# Substitutions in an antibody against a phage gp6-like head-tail connector protein

The target, a phage gp6-like head-tail connector protein: MQIFLDEVKQQCRVDHDDEDELLQIQLESAKSTIAELTNRILFETMPENPPDNALEITADLKLAVLMLTAYLYENRSGWNEANNSPNFAIPPTVEAIIMRYRYITL

The starting antibody Fv, with heavy and light variable domains: VH: QVQLQESGPGLVKPSETLSLTCTVSGFSLKDYLVHWVRQAPGKGLEWLGVILTFDSALYNTPFTSRLTISVDTSKNQFSLKLSSVTAADTAVYYCARADGIALDHWGQGTLVTVSS VL: EIVLTQSPDFQSVTPKEKVTITCRASQSVYNFFHWYQQKPDQSPKLLIKHASTLESGIPSRFSGSGSGTDFTLTINSLEAEDAATYYCQQIWSLPYTFGQGTKLEIK

Predicted structure:
């Protein structure tokens, strides 16, 4: 399923267009973070021949993406420092949702 | 037309298992989450859990040992089982759909009374 | 667990008055916060989502405001049909929680 910029704005309580580029970057950063943490490739629509680690964005993953985007937006000045910390953490609810989707390679 | 309807036995004896179903229609199970919420008579709303789109659920903390929620996508049915019930589990039980985040459609609710 | 505390618990109100109900969260829930209305013997009904967005089909006399920890539901000219119990909800942190409710009755 797709995640639209207007939905991001609703979650971040943004009622203007002045930060559209920043919000789009934060949305892509949230998707990339979830992909990295799960060892998955995220798809809004599953391709015809998906890789073994493909993951379709469904309602629960959409919630996780939106929550993480709101988190990044509210903490946008300090986010890079958090990402480089040895104790980097995402919101606990996001972790609870995504932990089930981890792709494990042997 | 979005519809959710709870069904179950109405009366359950203490120490037994309460079993409910929620039959849904009018929306894709990939695009919406279904939550369970209950309300004791004269009391407030209590969130019980949510079924994630694939194979797992998240539960309210006091229920993690007694509560199982699941889905049968071929039947558009969600199930709730609560084991070892007491009088404190007497409530109206609701299933509700989330449009991602907010519970925008609720079932009618079904009263379950736990009584000897 | 995030506790939502509503105020007041109960209010007896006169039609056409402005009514304000508050909800305070024990920690920030950002805007993952909603208001529901429950009339006697009915299921809850979504009024306001994301703290301030009016749900489709809800009269414009209802409005919501706030973010983070302090939220307000306003009814800007009470109608008799608005006699109900009002609940706030957060879905930022598990377990998801509701406020204890605010019951409005008509004088």
């Amino acid at each position: 399923m797709q995640i639209f910029l207007d939905e991001v704005k609703q979650q971040c309580r943004v009622d203007h267009d002045d930060e559209d580029e920043l919000l789009q970057i934060q949305l892509e950063s949230a998707k990339s973070t979830i992909a990295e943490l799960t060892n998955r490739i995220l798809f809004e629509t599953m391709p015809e021949n998906p890789p073994d680690n493909a993951l379709e964005i469904t309602a629960d993953l959409k919630l996780a993406v939106l929550m993480l985007t709101a988190y990044l937006y509210e903490n946008r000045s300090g986010w890079n420092e958090a990402n480089n910390s040895p104790n980097f953490a995402i919101p606990p609810t996001v972790e609870a949702i995504i932990m089930r989707y981890r792709y494990i390679t042997l | 037309q979005v519809q959710l309807q709870e069904s179950g036995p109405g009366l359950v004896k203490p120490s037994e298992t309460l079993s409910l179903t929620c039959t849904v229609s009018g929306f894709s199970l990939k695009d919406y989450l279904v939550h369970w919420v209950r309300q004791a008579p004269g009391k407030g709303l209590e969130w019980l859990g949510v079924i994630l789109t694939f194979d797992s659920a998240l539960y309210n903390t006091p229920f993690t040992s007694r509560l199982t929620i699941s889905v049968d996508t071929s039947k558009n049915q969600f199930s709730l089982k609560l084991s070892s019930v007491t009088a404190a589990d007497t409530a109206v039980y609701y299933c509700a759909r989330a449009d991602g985040i907010a519970l925008d459609h609720w079932g009618q609710g079904t009263l379950v009374t736990v009584s000897s | 667990e995030i506790v939502l505390t509503q105020s007041p618990d109960f209010q007896s109100v006169t039609p056409k008055e402005k009514v304000t109900i508050t909800c305070r969260a024990s920690q920030s829930v950002y805007n993952f916060f909603h208001w529901y209305q429950q009339k006697p013997d009915q299921s809850p009904k979504l009024l306001i989502k994301h703290a301030s967005t009016l749900e489709s089909g809800i009269p414009s006399r209802f409005s919501g405001s706030g973010s983070g920890t302090d939220f307000t539901l306003t009814i800007n000219s009470l109608e008799a049909e608005d006699a109900a119990t009002y609940y706030c909800q957060q879905i930022w942190s598990l377990p998801y929680t509701f406020g204890q409710g605010t019951k409005l009755e008509i004088k």

Residues are numbered sequentially along each chain, not by an antibody scheme. Antibody residues are labelled heavy or light, and all others belong to the target.

The site is mostly helical. The first two heavy-chain loops gather around target Thr58, Ala59 and Asp60 and reach across to Arg100 and Tyr101, while CDR-H3 meets Gln11 and Leu63. The light chain covers target Met67, Ala70 and Tyr71, with hydrogen bonds to Gln11, Arg13 and Thr93.

All structures and outcomes here are computed, and none has been confirmed by experiment. Each mutant is built from and compared with the current lead, the best design so far.

Mutant 1. The predicted effect of changing heavy Ile101 to Phe and light Tyr96 to Trp is that binding gets stronger. Heavy Phe101, in CDR-H3, keeps the isoleucine's packing on target Gln11 and Leu63 and also reaches Leu66. In CDR-L3, light Trp96 rests against target Leu63 and Thr93, which the tyrosine only grazes. Larger aromatic groups plausibly fill this region better, but neither substitution can be credited alone. Both are carried forward.

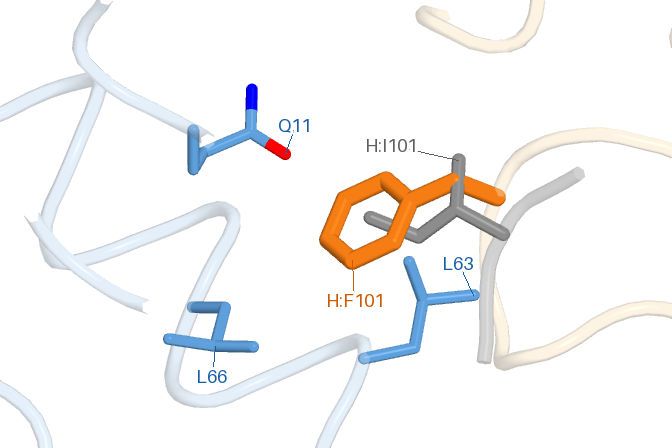
Heavy Ile101 to Phe beside target Gln11, Leu63 and Leu66, with the old side chain gray, the new one orange and target residues blue. Dashes in these pictures mark polar contacts in a single prediction; the text goes by what most predictions agree on, which may be fewer bonds.

Mutant 2. The modelled effect of light Phe32 to Ile on binding is strongly detrimental. The CDR-L1 ring spans target Gln11, Met67 and Ala70, whereas isoleucine reaches only Met67. Light Trp96 also loses its packing on target Leu63. A short, branched side chain seems unable to bridge this surface, so the phenylalanine stays.

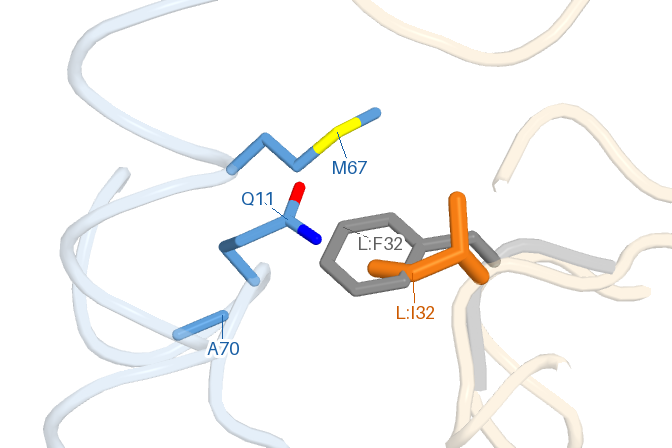
Light Phe32 to Ile, with target Gln11, Met67 and Ala70.

Mutant 3. If heavy Leu33 is changed to Arg, the antibody is expected to bind much worse. This CDR-H1 leucine lies against target Ala59 and Asp60. Arginine keeps the Ala59 contact, hydrogen bonds to Thr58 and forms a salt bridge with Asp60, so the contacts do not explain the result. Burying a bulky, charged group may cost more than those bonds repay. The current lead is unchanged.

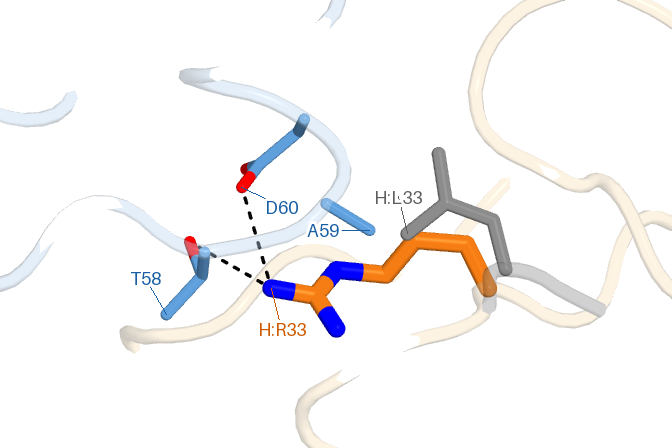
Heavy Leu33 to Arg, with target Thr58, Ala59 and Asp60.

Mutant 4. The short version for heavy Leu58 to Gln: worse predicted binding. The CDR-H2 leucine packs against target Arg100, while glutamine only brushes Arg100 and Ala96. The backbone of heavy Ala57 loses its hydrogen bond to Arg100, and light-chain contacts with Gln11 thin out. Leucine probably suits the hydrocarbon stretch of the target arginine better than a polar amide does, and it is retained.

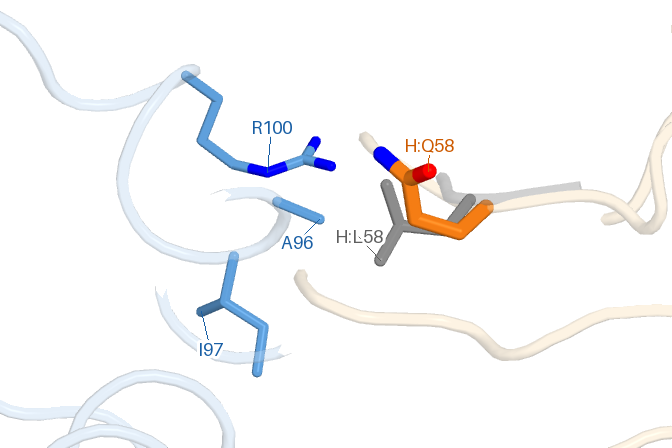
Heavy Leu58 to Gln, with target Ala96, Ile97 and Arg100.

Mutant 5. The predicted effect of heavy Phe54 to Asn is that binding gets stronger. The CDR-H2 phenylalanine simply leans on target Tyr101. Asparagine keeps that packing, hydrogen bonds to the backbone of Arg100, and bonds to Tyr101 through its own backbone. Neighboring heavy Thr53 gains a hydrogen bond to Tyr101 too. The smaller, polar residue appears to let the loop settle into a network of bonds, and this mutant becomes the current lead.

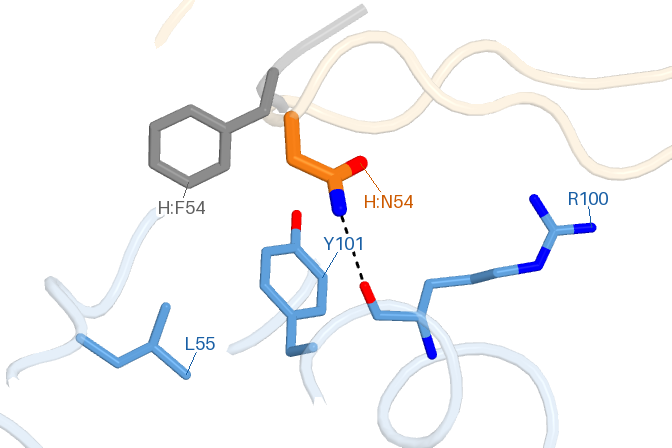
Heavy Phe54 to Asn, with target Leu55, Arg100 and Tyr101.

Mutant 6. The computed effect of heavy Ala57 to Ser with light Asn31 to Asp is neutral. Heavy position 57 bonds to target Arg100 through its backbone, which serine does as well. In CDR-L1, aspartate trades the asparagine's hydrogen bonds to target Gln11 for a salt bridge with Arg13, but sits near the like charge of Glu74. These gains and losses may cancel. Neither substitution is kept.

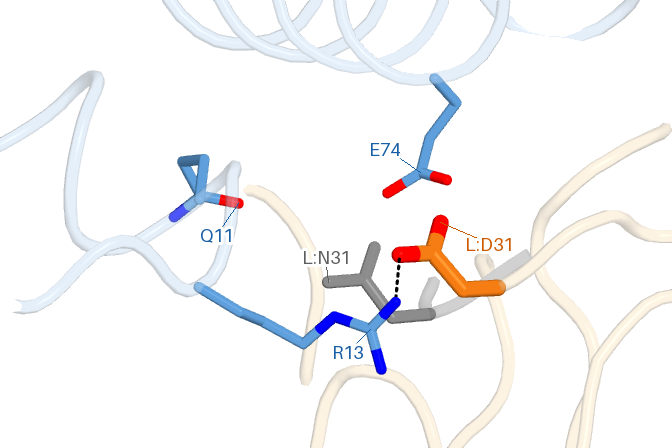
Light Asn31 to Asp, with target Gln11, Arg13 and Glu74.

Mutant 7. If heavy Thr53 is changed to Ser, the antibody is predicted to bind about equally well. The CDR-H2 threonine hydrogen bonds to target Thr58, Asp60 and Tyr101. Serine still packs against Thr58 but bonds only to Asp60, suggesting that the other hydrogen bonds add little. Threonine remains in the current lead.

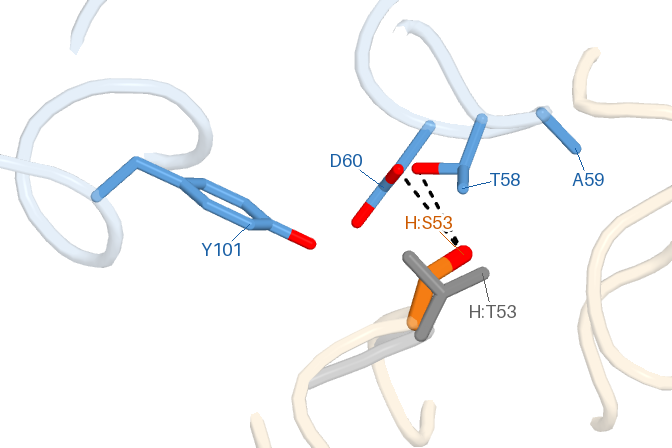
Heavy Thr53 to Ser, with target Thr58, Ala59, Asp60 and Tyr101.

Mutant 8. The short version for light Leu94 to Gln: no expected change in binding. The CDR-L3 leucine sits against target Ala96, and glutamine makes only glancing contact with Ala96 and Thr93. This small hydrophobic contact seems dispensable. The substitution is not carried forward.

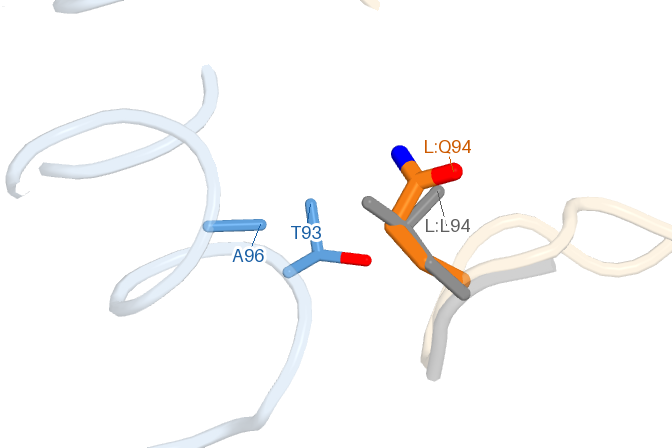
Light Leu94 to Gln, with target Thr93 and Ala96.

Mutant 9. The expected effect of heavy Thr53 to Val with light Ser93 to Gly is that binding gets neither stronger nor weaker. Valine lacks the threonine's hydroxyl but preserves its packing on target Thr58 and Asp60 and its backbone bond to Asp60. In CDR-L3, glycine gives up the serine's packing on target Pro92 and its backbone bond to Thr93. Neither hydroxyl looks essential, although the two substitutions could offset each other. Both are set aside.

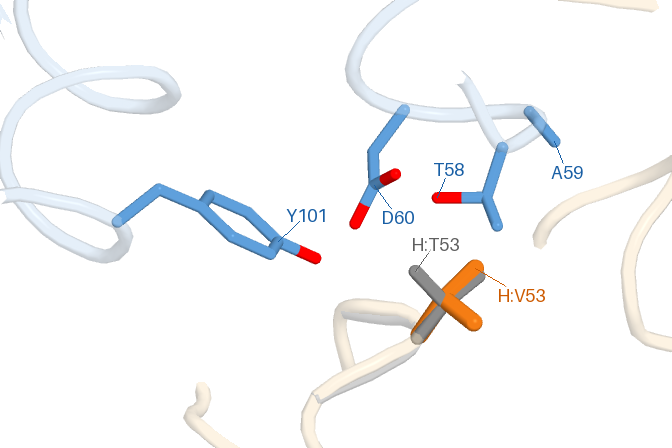
Heavy Thr53 to Val, with target Thr58, Ala59, Asp60 and Tyr101.

Mutant 10. The modelled effect of heavy Leu33 to Arg with light Ser52 to Gln is strongly detrimental. Arginine only skims target Ala59, losing the leucine's packing on Ala59 and Asp60. In CDR-L2, glutamine replaces a hydrogen bond to target Arg13 with packing. The heavy-chain arginine is the probable cause, since it does comparable harm alone in mutant 3. The current lead stands.

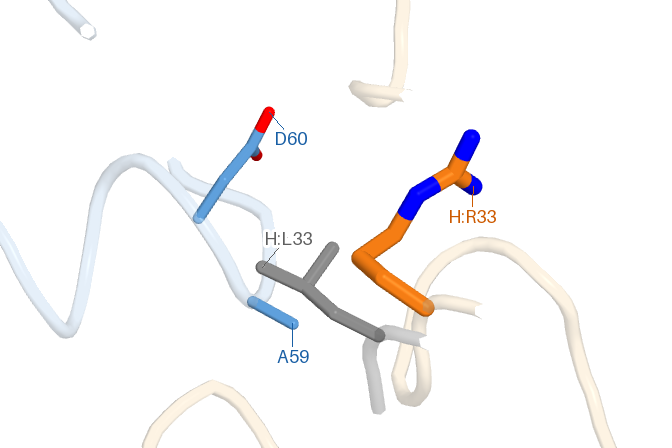
Heavy Leu33 to Arg, with target Ala59 and Asp60.

Mutant 11. If heavy Gly100 is changed to Ile, the antibody is expected to bind better. With no side chain, this CDR-H3 glycine hardly reaches target Leu63. Isoleucine packs against Ala59, Lys62 and Leu63, and light Trp92 gains contact with target Met67. The new hydrophobic side chain plausibly fills unused space along the helix. It joins the current lead.

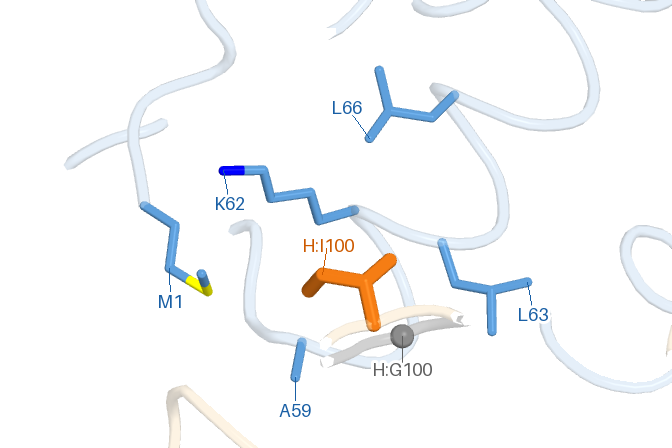
Heavy Gly100 to Ile, with target Met1, Ala59, Lys62, Leu63 and Leu66.

Mutant 12. The short version for heavy Thr53 to Asn: no predicted change in binding. Asparagine preserves the packing on target Thr58 and Asp60 and the bond from its own backbone to Asp60. Its side chain now bonds to the backbones of Ala59 and Asp60, while CDR-H1 loses some packing on Met1 and Thr58. The position seems to accept several bonding patterns, and threonine stays.

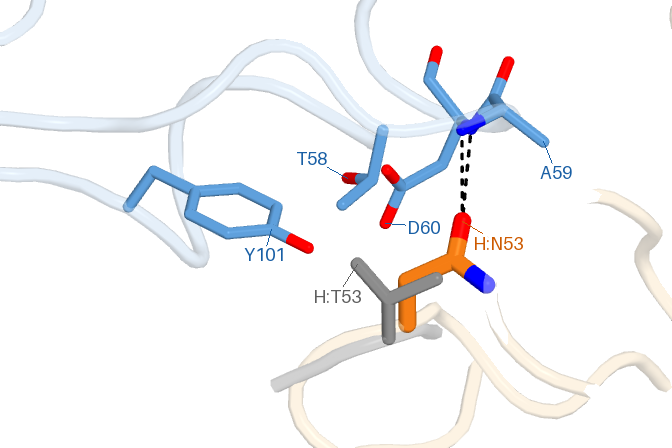
Heavy Thr53 to Asn, with target Thr58, Ala59, Asp60 and Tyr101.

Mutant 13. The computed effect of heavy Ala98 to Gln is that binding stays about the same. This CDR-H3 alanine has no consistent target contact, and glutamine merely grazes Leu63. Heavy Ile100 loses its packing on target Ala59 and Leu63 without an evident penalty, a warning that those contacts may not fully explain mutant 11. The substitution is not adopted.

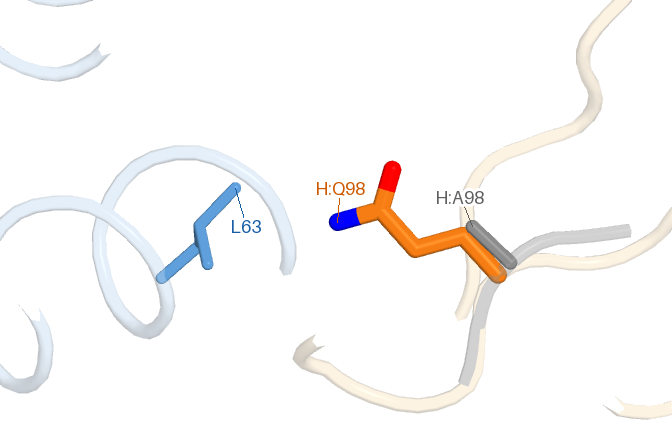
Heavy Ala98 to Gln, with target Leu63.

Mutant 14. The predicted effect of light Phe32 to Met on binding is neutral. Methionine loses the ring's contact with target Ala70 but still spans Gln11 and Met67. Set beside the isoleucine of mutant 2, this suggests that reaching both residues matters more than being aromatic. The current lead keeps phenylalanine.

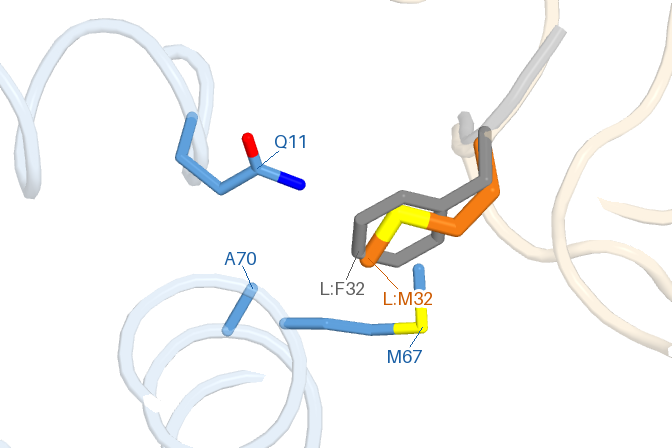
Light Phe32 to Met, with target Gln11, Met67 and Ala70.

Mutant 15. If heavy Leu52 is changed to Ile, the antibody is predicted to bind worse. Both isomers pack against target Asp60 and Arg100, so their own contacts do not explain the difference. Elsewhere in CDR-H2, heavy Thr53 loses its packing on Asp60 and its bond to Tyr101, and heavy Leu58 loses its packing on Ala96. Branching closer to the backbone may shift the loop as a whole. Leucine is retained.

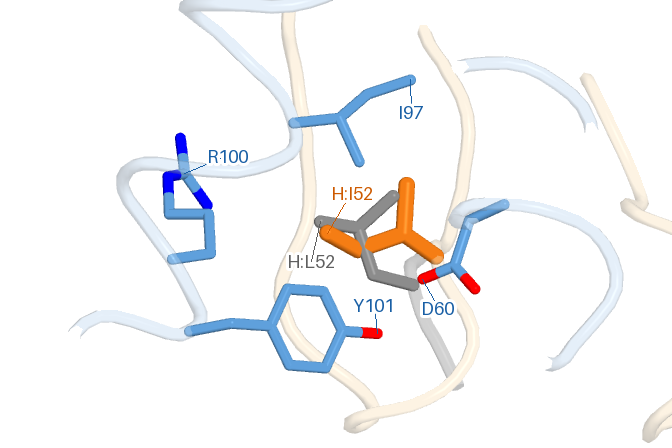
Heavy Leu52 to Ile, with target Asp60, Ile97, Arg100 and Tyr101.

The best design overall is mutant 11: VH: QVQLQESGPGLVKPSETLSLTCTVSGFSLKDYLVHWVRQAPGKGLEWLGVILTNDSALYNTPFTSRLTISVDTSKNQFSLKLSSVTAADTAVYYCARADIFALDHWGQGTLVTVSS VL: EIVLTQSPDFQSVTPKEKVTITCRASQSVYNFFHWYQQKPDQSPKLLIKHASTLESGIPSRFSGSGSGTDFTLTINSLEAEDAATYYCQQIWSLPWTFGQGTKLEIK

It carries heavy Phe54 to Asn, heavy Gly100 to Ile, heavy Ile101 to Phe and light Tyr96 to Trp. Its predicted binding is far better than that of the starting antibody, and its interface is modelled with confidence.

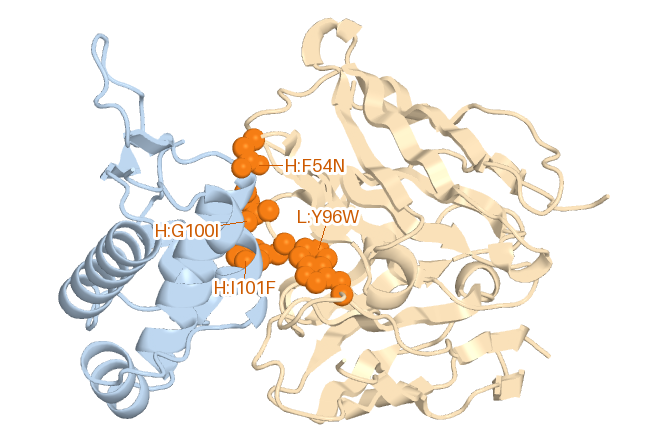
The final complex, with the target pale blue, the antibody pale orange and the side chains that differ from the start as orange spheres.

Against this target, the predictions favor generous hydrophobic cover of the helix from Ala59 to Met67. That means isoleucine at heavy 100 and large aromatics at heavy 101 and light 96, the latter two tested only as a pair. Light 32 does best with a side chain that spans target Gln11 and Met67, either phenylalanine or methionine. Around target Asp60, Arg100 and Tyr101, the predictions favor leucines at heavy 33, 52 and 58, with a hydrogen-bonding asparagine at heavy 54.

Heavy 53 tolerates serine, valine and asparagine, all of which keep its backbone bond to target Asp60, and light 94 and heavy 98 tolerate glutamine. The choices to avoid are arginine at heavy 33, even with an acidic partner nearby, isoleucine at light 32 and, less severely, glutamine at heavy 58 and isoleucine at heavy 52.